Shaping an antibody to the active-site face of a thioredoxin

How does an antibody grip a surface where a bulky aromatic ring sits among charged side chains and exposed backbone? Nonpolar groups need close-fitting cover, while polar groups need new partners for the water they give up. That was the problem posed by the bacterial thiol reductase thioredoxin.

The target sequence was: MNRGILYFSAPWCGPCKVMSPLIEQMEKQGKIKVKKINVDYDAQMPQKYSVKSVPTLILTDLDGNEISRKIGNLSEQQIQDFYNG

The starting binder, an antibody Fv, was: VH: EVQLVESGGGLVQPGGSLRLSCAASGFTFRDFPMHWVRQAPGKGLEWVASIRTISGRTSYADSVKGRFTISADTSKNTAYLQMNSLRAEDTAVYYCARIGEISGGEDREPLRFAYWGQGTLVTVSS VL: DIQMTQSPSSLSASVGDRVTITCRASQSIGNNLAWYQQKPGKAPKLLIYSASTLQSGVPSRFSGSRSGTDFTLTISSLQPEDFATYYCQQMSLITMSATFGQGTKVEIK

Residues were numbered sequentially along each chain, not by an antibody convention. All structures and outcomes were computed predictions for the interface, and nothing was measured.

In the starting model, side chains from both antibody chains surrounded target Trp12. The heavy-chain loop CDR-H2 lay along target Val39 to Ala43, and CDR-H3 reached target Gly14 and Lys17. Each variant was built on the running best and compared with it.

Think of heavy-chain Ile54Gln with light-chain Leu93Arg as a large downgrade to predicted binding. The isoleucine, in CDR-H2, had rested against target Asp40 and Tyr41, and the leucine, in CDR-L3, against target Trp12, Lys52 and Ser53. Both became polar, and an arginine near that lysine may have been repelled. The variant could not be placed reliably on the target, however, so its new contacts were unknown.

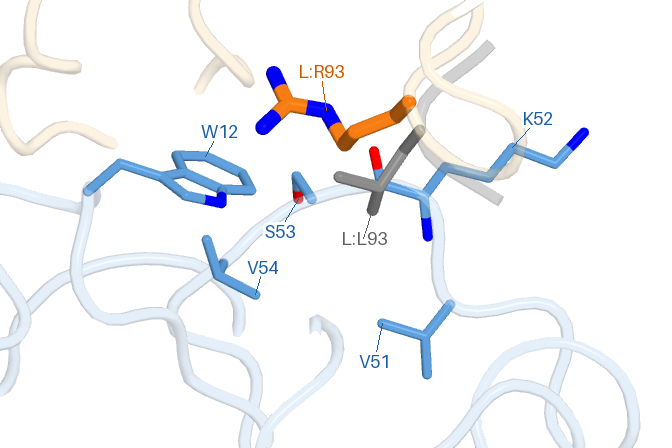
Light-chain Leu93Arg is shown near target Trp12, Lys52 and Ser53, with the old side chain gray, the new one orange and target residues blue. Throughout, dashed lines are the polar contacts of just the one model drawn; the text follows the consensus of the predictions, so the two can differ.

Heavy-chain Ser55Arg with light-chain Leu93Ile was worth a look, because it severely impaired predicted binding. The small CDR-H2 serine had hydrogen-bonded to the backbone of target Asp40 and touched Tyr41. Arginine may have been too long there, or isoleucine's earlier branch awkward beside target Trp12. No dependable complex emerged to help separate these possibilities.

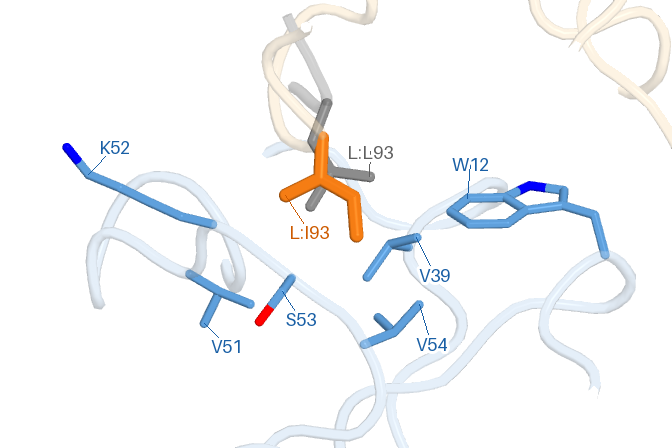
Light-chain Leu93Ile is shown with target Trp12, Val39 and Val51 to Val54.

The variant with heavy-chain Ile102Asp and Arg112His, both in CDR-H3, was predicted to bind about as tightly as the running best. The isoleucine had leaned on target Trp12 and made backbone hydrogen bonds with Trp12 and Gly14, whereas aspartate held no lasting contact. Neither side chain at heavy-chain 112 engaged the target. The contacts did not explain why the loss cost so little, and the starting design stayed in place.

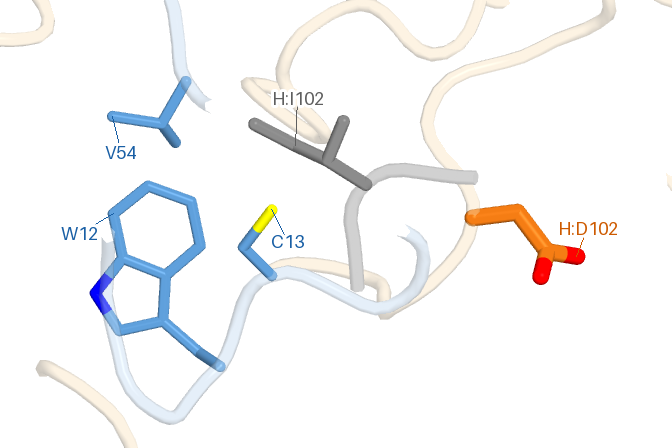
Heavy-chain Ile102Asp is shown with target Trp12, Cys13 and Val54.

Heavy-chain Arg57Glu with light-chain Leu93Arg amounted to a steep downgrade in modelled binding. The original CDR-H2 arginine had hydrogen-bonded to the backbone of target Val39 and Asp40 and lain against Ala43. A glutamate side chain cannot donate such bonds. Still, the binding geometry was unresolved, and the light-chain edit had already appeared in one poor variant, so the charge reversal could not be blamed alone.

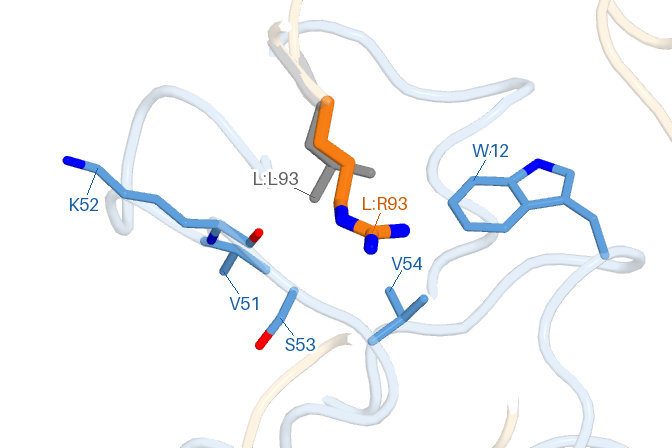
Light-chain Leu93Arg is overlaid on the earlier design's pose beside target Trp12 and Val51 to Val54.

Heavy-chain Pro33Phe with Ser55Arg deserved a look, because it sharply weakened predicted binding. The CDR-H1 proline had sat against target Trp12, and the serine had bonded to the backbone of target Asp40. Two compact residues became bulky ones, which suggested crowding, although there was no trustworthy arrangement in which to check it.

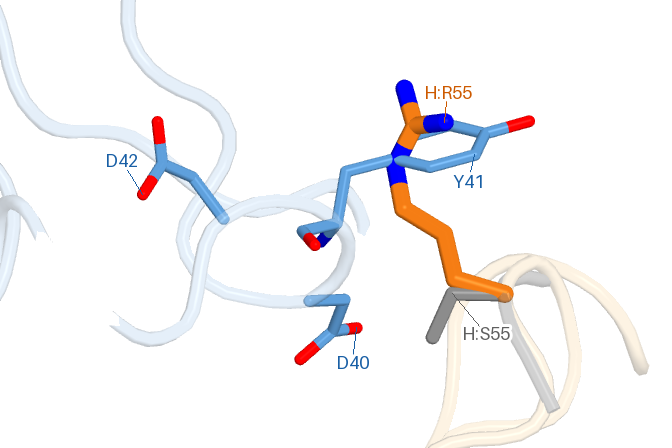
Heavy-chain Ser55Arg is overlaid on the earlier design's pose beside target Asp40, Tyr41 and Asp42.

The heavy-chain Asp31Gln and Ile102Val variant was predicted to bind more tightly than the running best. In CDR-H1, glutamine touched target Pro11 as aspartate had. Valine, one carbon smaller than isoleucine but similarly branched, kept the contact with target Trp12 and the backbone bonds to Trp12 and Gly14. These unchanged contacts did not reveal the source of the gain. Both edits were carried forward.

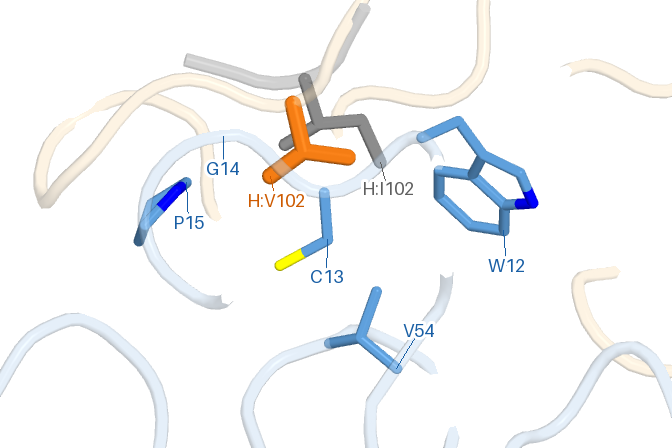
Heavy-chain Ile102Val is shown with target Trp12 to Pro15 and Val54.

Think of heavy-chain Pro33Phe with Gly104Trp as a major setback for computed binding. The proline beside target Trp12 was again replaced, while a CDR-H3 glycine that had only grazed target Pro15 acquired a large ring system. Proline and glycine both influence loop shape, so either edit may have distorted a loop. The model found no convincing placement.

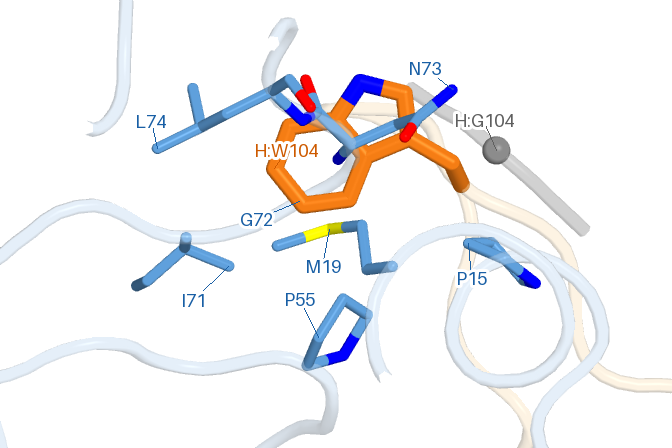
Heavy-chain Gly104Trp is overlaid on the earlier design's pose near target Pro15, Met19, Pro55 and Ile71 to Leu74.

Heavy-chain Ile54Val with Arg57Tyr merited attention, because it greatly reduced expected binding. Valine shortened the side chain that had covered target Asp40 and Tyr41, and tyrosine probably could not reproduce arginine's bonds to the backbone of target Val39 and Asp40. The resulting complex was too uncertain to read, but the outcome hinted that CDR-H2 had little room for change.

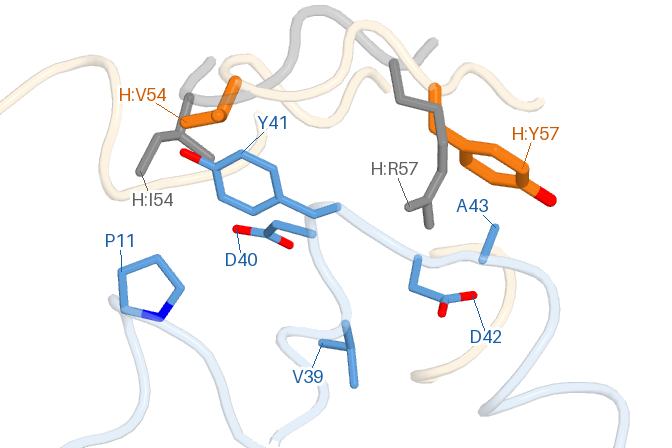
Heavy-chain Arg57Tyr and Ile54Val are shown with target Pro11 and Val39 to Ala43.

The variant pairing heavy-chain Ile54Tyr with light-chain Met96Arg was predicted to bind far less tightly than the running best. One edit enlarged the residue beside target Asp40 and Tyr41. The other put a charge where a flexible, nonpolar CDR-L3 methionine had met target Trp12. Either could have spoiled the fit, and no reliable orientation was found.

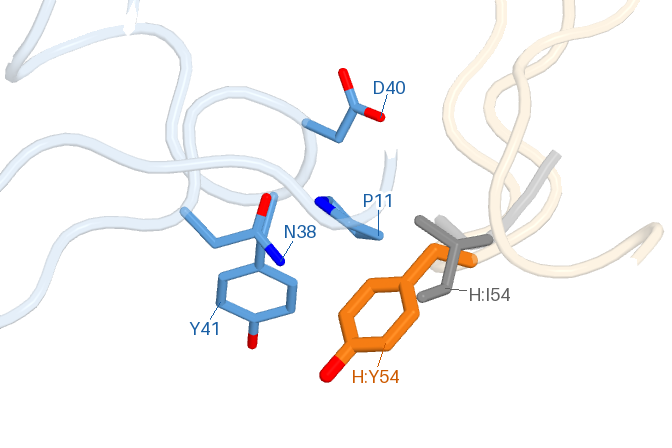
Heavy-chain Ile54Tyr is shown with target Pro11, Asn38, Asp40 and Tyr41.

Think of heavy-chain Gln31Asp with light-chain Ser28Phe as a large upgrade to predicted binding. The restored aspartate still touched target Pro11. The CDR-L1 serine had brushed target Lys52, yet phenylalanine made no persistent contact, so neither site directly explained the gain.

The differences lay elsewhere. Heavy-chain Glu106 gained a backbone hydrogen bond to target Ser53, and heavy-chain Arg108 settled against target Lys52 despite their like charges. Heavy-chain Glu101 lost touch with target Gly14, as did light-chain Ile94 with target Gln47. An indirect shift of CDR-H3 was one plausible reading. This variant became the running best, retaining heavy-chain Val102.

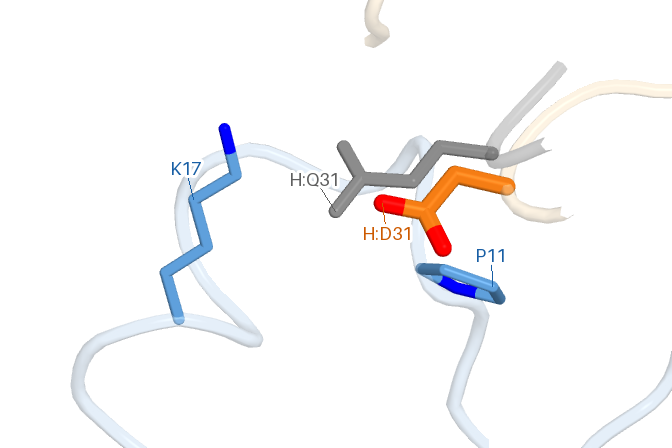
Heavy-chain Gln31Asp is shown with target Pro11 and Lys17.

Heavy-chain Glu101Asp with light-chain Leu93Val was worth examining, because it badly impaired modelled binding. The glutamate had touched target Trp12 and formed a salt bridge with Lys17. Aspartate, with the same charge but less reach, did neither, and neighbouring heavy-chain Val102 lost its backbone bonds to the target. The light-chain valine kept leucine's partners and added target Val54, while heavy-chain Glu109 gained contact with target Trp12. Suspicion therefore fell on the shortened acid, although it was not tested alone.

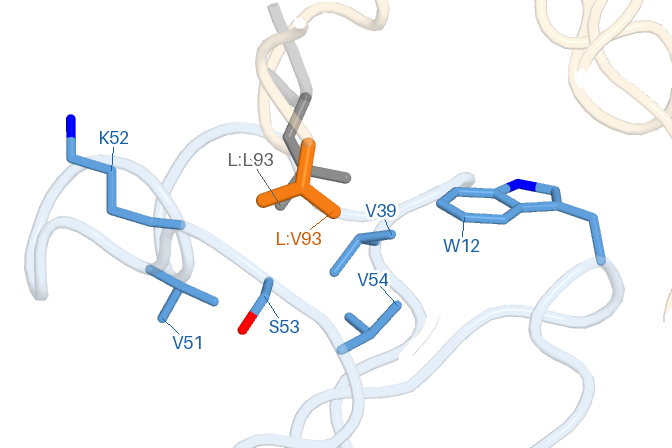
Light-chain Leu93Val is shown with target Trp12, Val39 and Val51 to Val54.

The heavy-chain Phe32Tyr and Gly105Tyr variant was expected to bind much more weakly than the running best. The CDR-H1 ring still met target Trp12. In CDR-H3, glycine had skimmed target Ile71 and Gly72, and its replacement found no stable partner. Backbone hydrogen bonds from heavy-chain Glu106 to target Ser53 and from heavy-chain Glu109 to target Lys52 disappeared, suggesting that the loop had relied on glycine's flexibility.

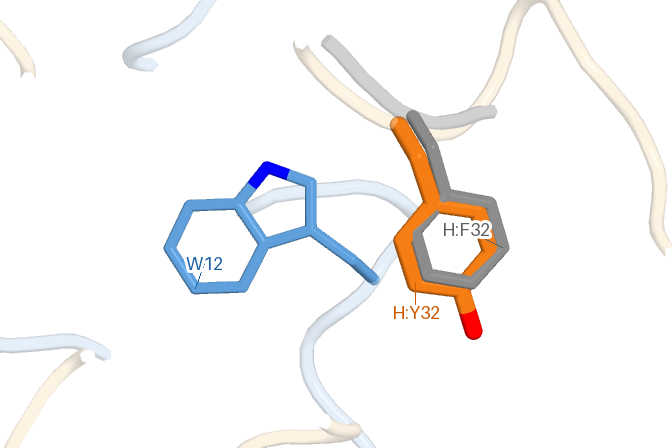
Heavy-chain Phe32Tyr is shown with target Trp12.

Heavy-chain Asp31Asn with Ile99Gln counted as a severe downgrade to predicted binding. The aspartate had adjoined target Pro11, and the CDR-H3 isoleucine had helped cover target Trp12. Since heavy-chain 31 had already accommodated an amide, added polarity beside the tryptophan seemed the likelier cause. Without a credible model of the complex, that remained an inference.

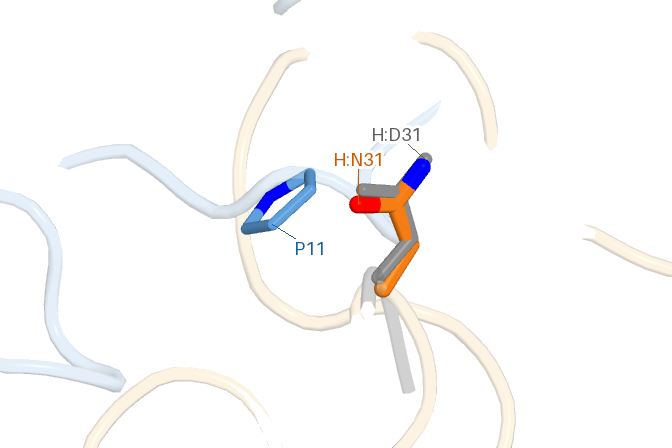
Heavy-chain Asp31Asn is overlaid on the earlier design's pose beside target Pro11.

Light-chain Leu93Phe with Ile94Tyr was worth a look, because it greatly improved predicted binding. Phenylalanine kept leucine's contacts with target Trp12, Val51, Lys52 and Ser53 and extended to Val39 and Val54. Where isoleucine had touched only target Pro46, tyrosine also reached Gln47 and Val51 and hydrogen-bonded to the Val51 backbone. Heavy-chain Asp31 gained a backbone bond with target Trp12, and heavy-chain Glu101 regained target Gly14.

The two rings appeared to cover nonpolar surface more fully while offering a hydroxyl to exposed backbone. Their separate contributions were unknown, and both entered the running best.

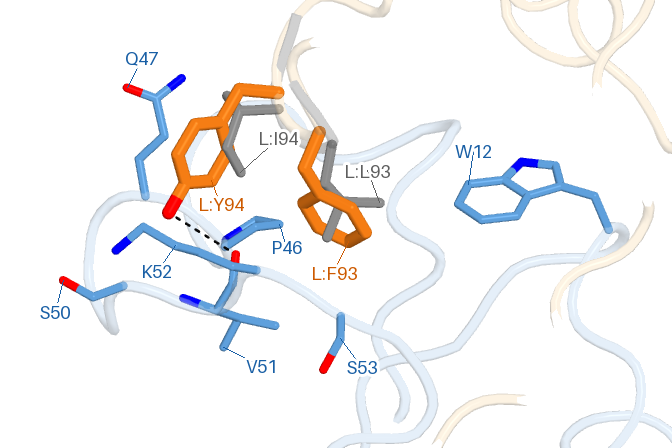
Light-chain Leu93Phe and Ile94Tyr are shown with target Trp12, Pro46, Gln47 and Ser50 to Ser53.

The variant with heavy-chain Glu109Tyr and light-chain Met96Thr was computed to bind far less tightly than the running best. The CDR-H3 glutamate had lain against target Ser53 and bonded to the backbone of Lys52 and Val54, whereas tyrosine merely grazed Lys52. Heavy-chain Glu106 and Arg108 lost their contacts too. The shorter threonine gave up methionine's hold on target Trp12, so both edits offered plausible causes.

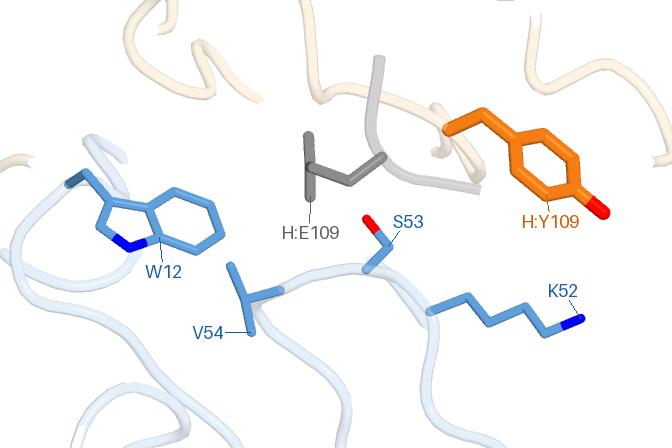
Heavy-chain Glu109Tyr is shown with target Trp12 and Lys52 to Val54.

Think of heavy-chain Val102Gly with Arg108Glu as roughly neutral for predicted binding. Glycine surrendered valine's contacts with target Trp12 and Cys13 and its backbone bonds, only brushing target Gly14 and Pro15. Glutamate sat loosely by target Lys52 and Ser53, removing a pairing of positive charges. That relief may have offset the losses, though several other contacts also shifted. Neither edit was kept.

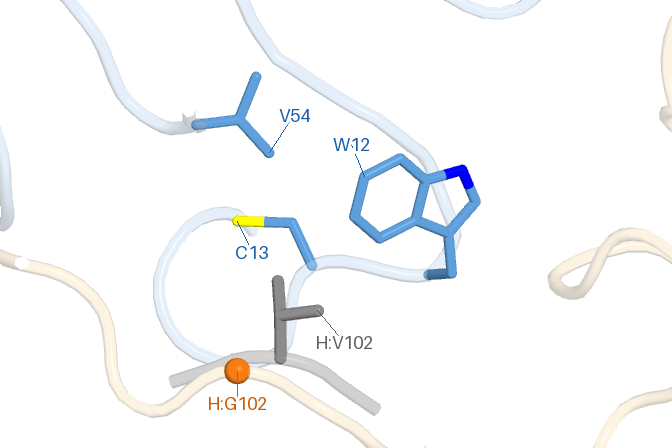
Heavy-chain Val102Gly is shown with target Trp12, Cys13 and Val54.

The overall best design carried heavy-chain Ile102Val and light-chain Ser28Phe, Leu93Phe and Ile94Tyr. It was predicted to bind far better than the start, with a confidently modelled interface.

Its sequence was: VH: EVQLVESGGGLVQPGGSLRLSCAASGFTFRDFPMHWVRQAPGKGLEWVASIRTISGRTSYADSVKGRFTISADTSKNTAYLQMNSLRAEDTAVYYCARIGEVSGGEDREPLRFAYWGQGTLVTVSS VL: DIQMTQSPSSLSASVGDRVTITCRASQFIGNNLAWYQQKPGKAPKLLIYSASTLQSGVPSRFSGSRSGTDFTLTISSLQPEDFATYYCQQMSFYTMSATFGQGTKVEIK

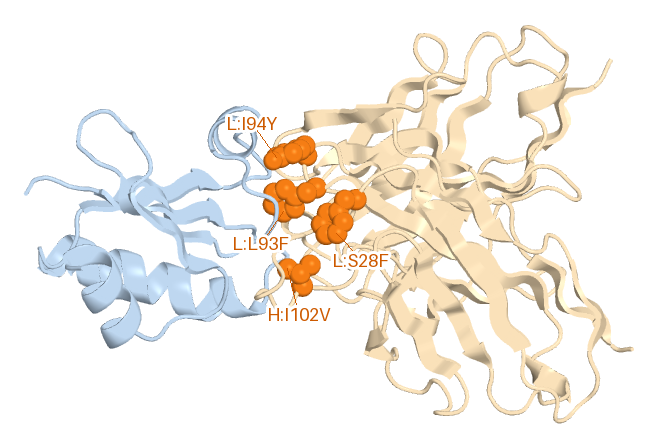
The whole final complex is shown with the target pale blue, the binder pale orange and side chains that differ from the start as orange spheres.

So what did this target want? The predictions favored a nonpolar enclosure for target Trp12, built from heavy-chain Phe32, Pro33, Ile99, Val102 and Leu111 and light-chain Phe93 and Met96, with heavy-chain 102 the most evidently forgiving. They favored aromatic rings at light-chain 93 and 94, the latter with a hydroxyl for the target Val51 backbone. Light-chain Phe28 accompanied a large gain but had no clear direct role.

Around that core, they favored keeping heavy-chain Arg52, Ser55 and Arg57 as hydrogen-bond donors to target Val39 and Asp40, with nonpolar heavy-chain Ile54 alongside. They also favored glutamates at heavy-chain 101, long enough to reach target Lys17, and at heavy-chain 109, along target Lys52 to Val54.

Because edits came in pairs, the cautions were tentative. The predictions argued against polar or charged replacements at heavy-chain 99 and light-chain 93 and 96, against shortening heavy-chain Glu101 or remodelling CDR-H2, and against bulky rings in place of heavy-chain Pro33, Gly104 or Gly105.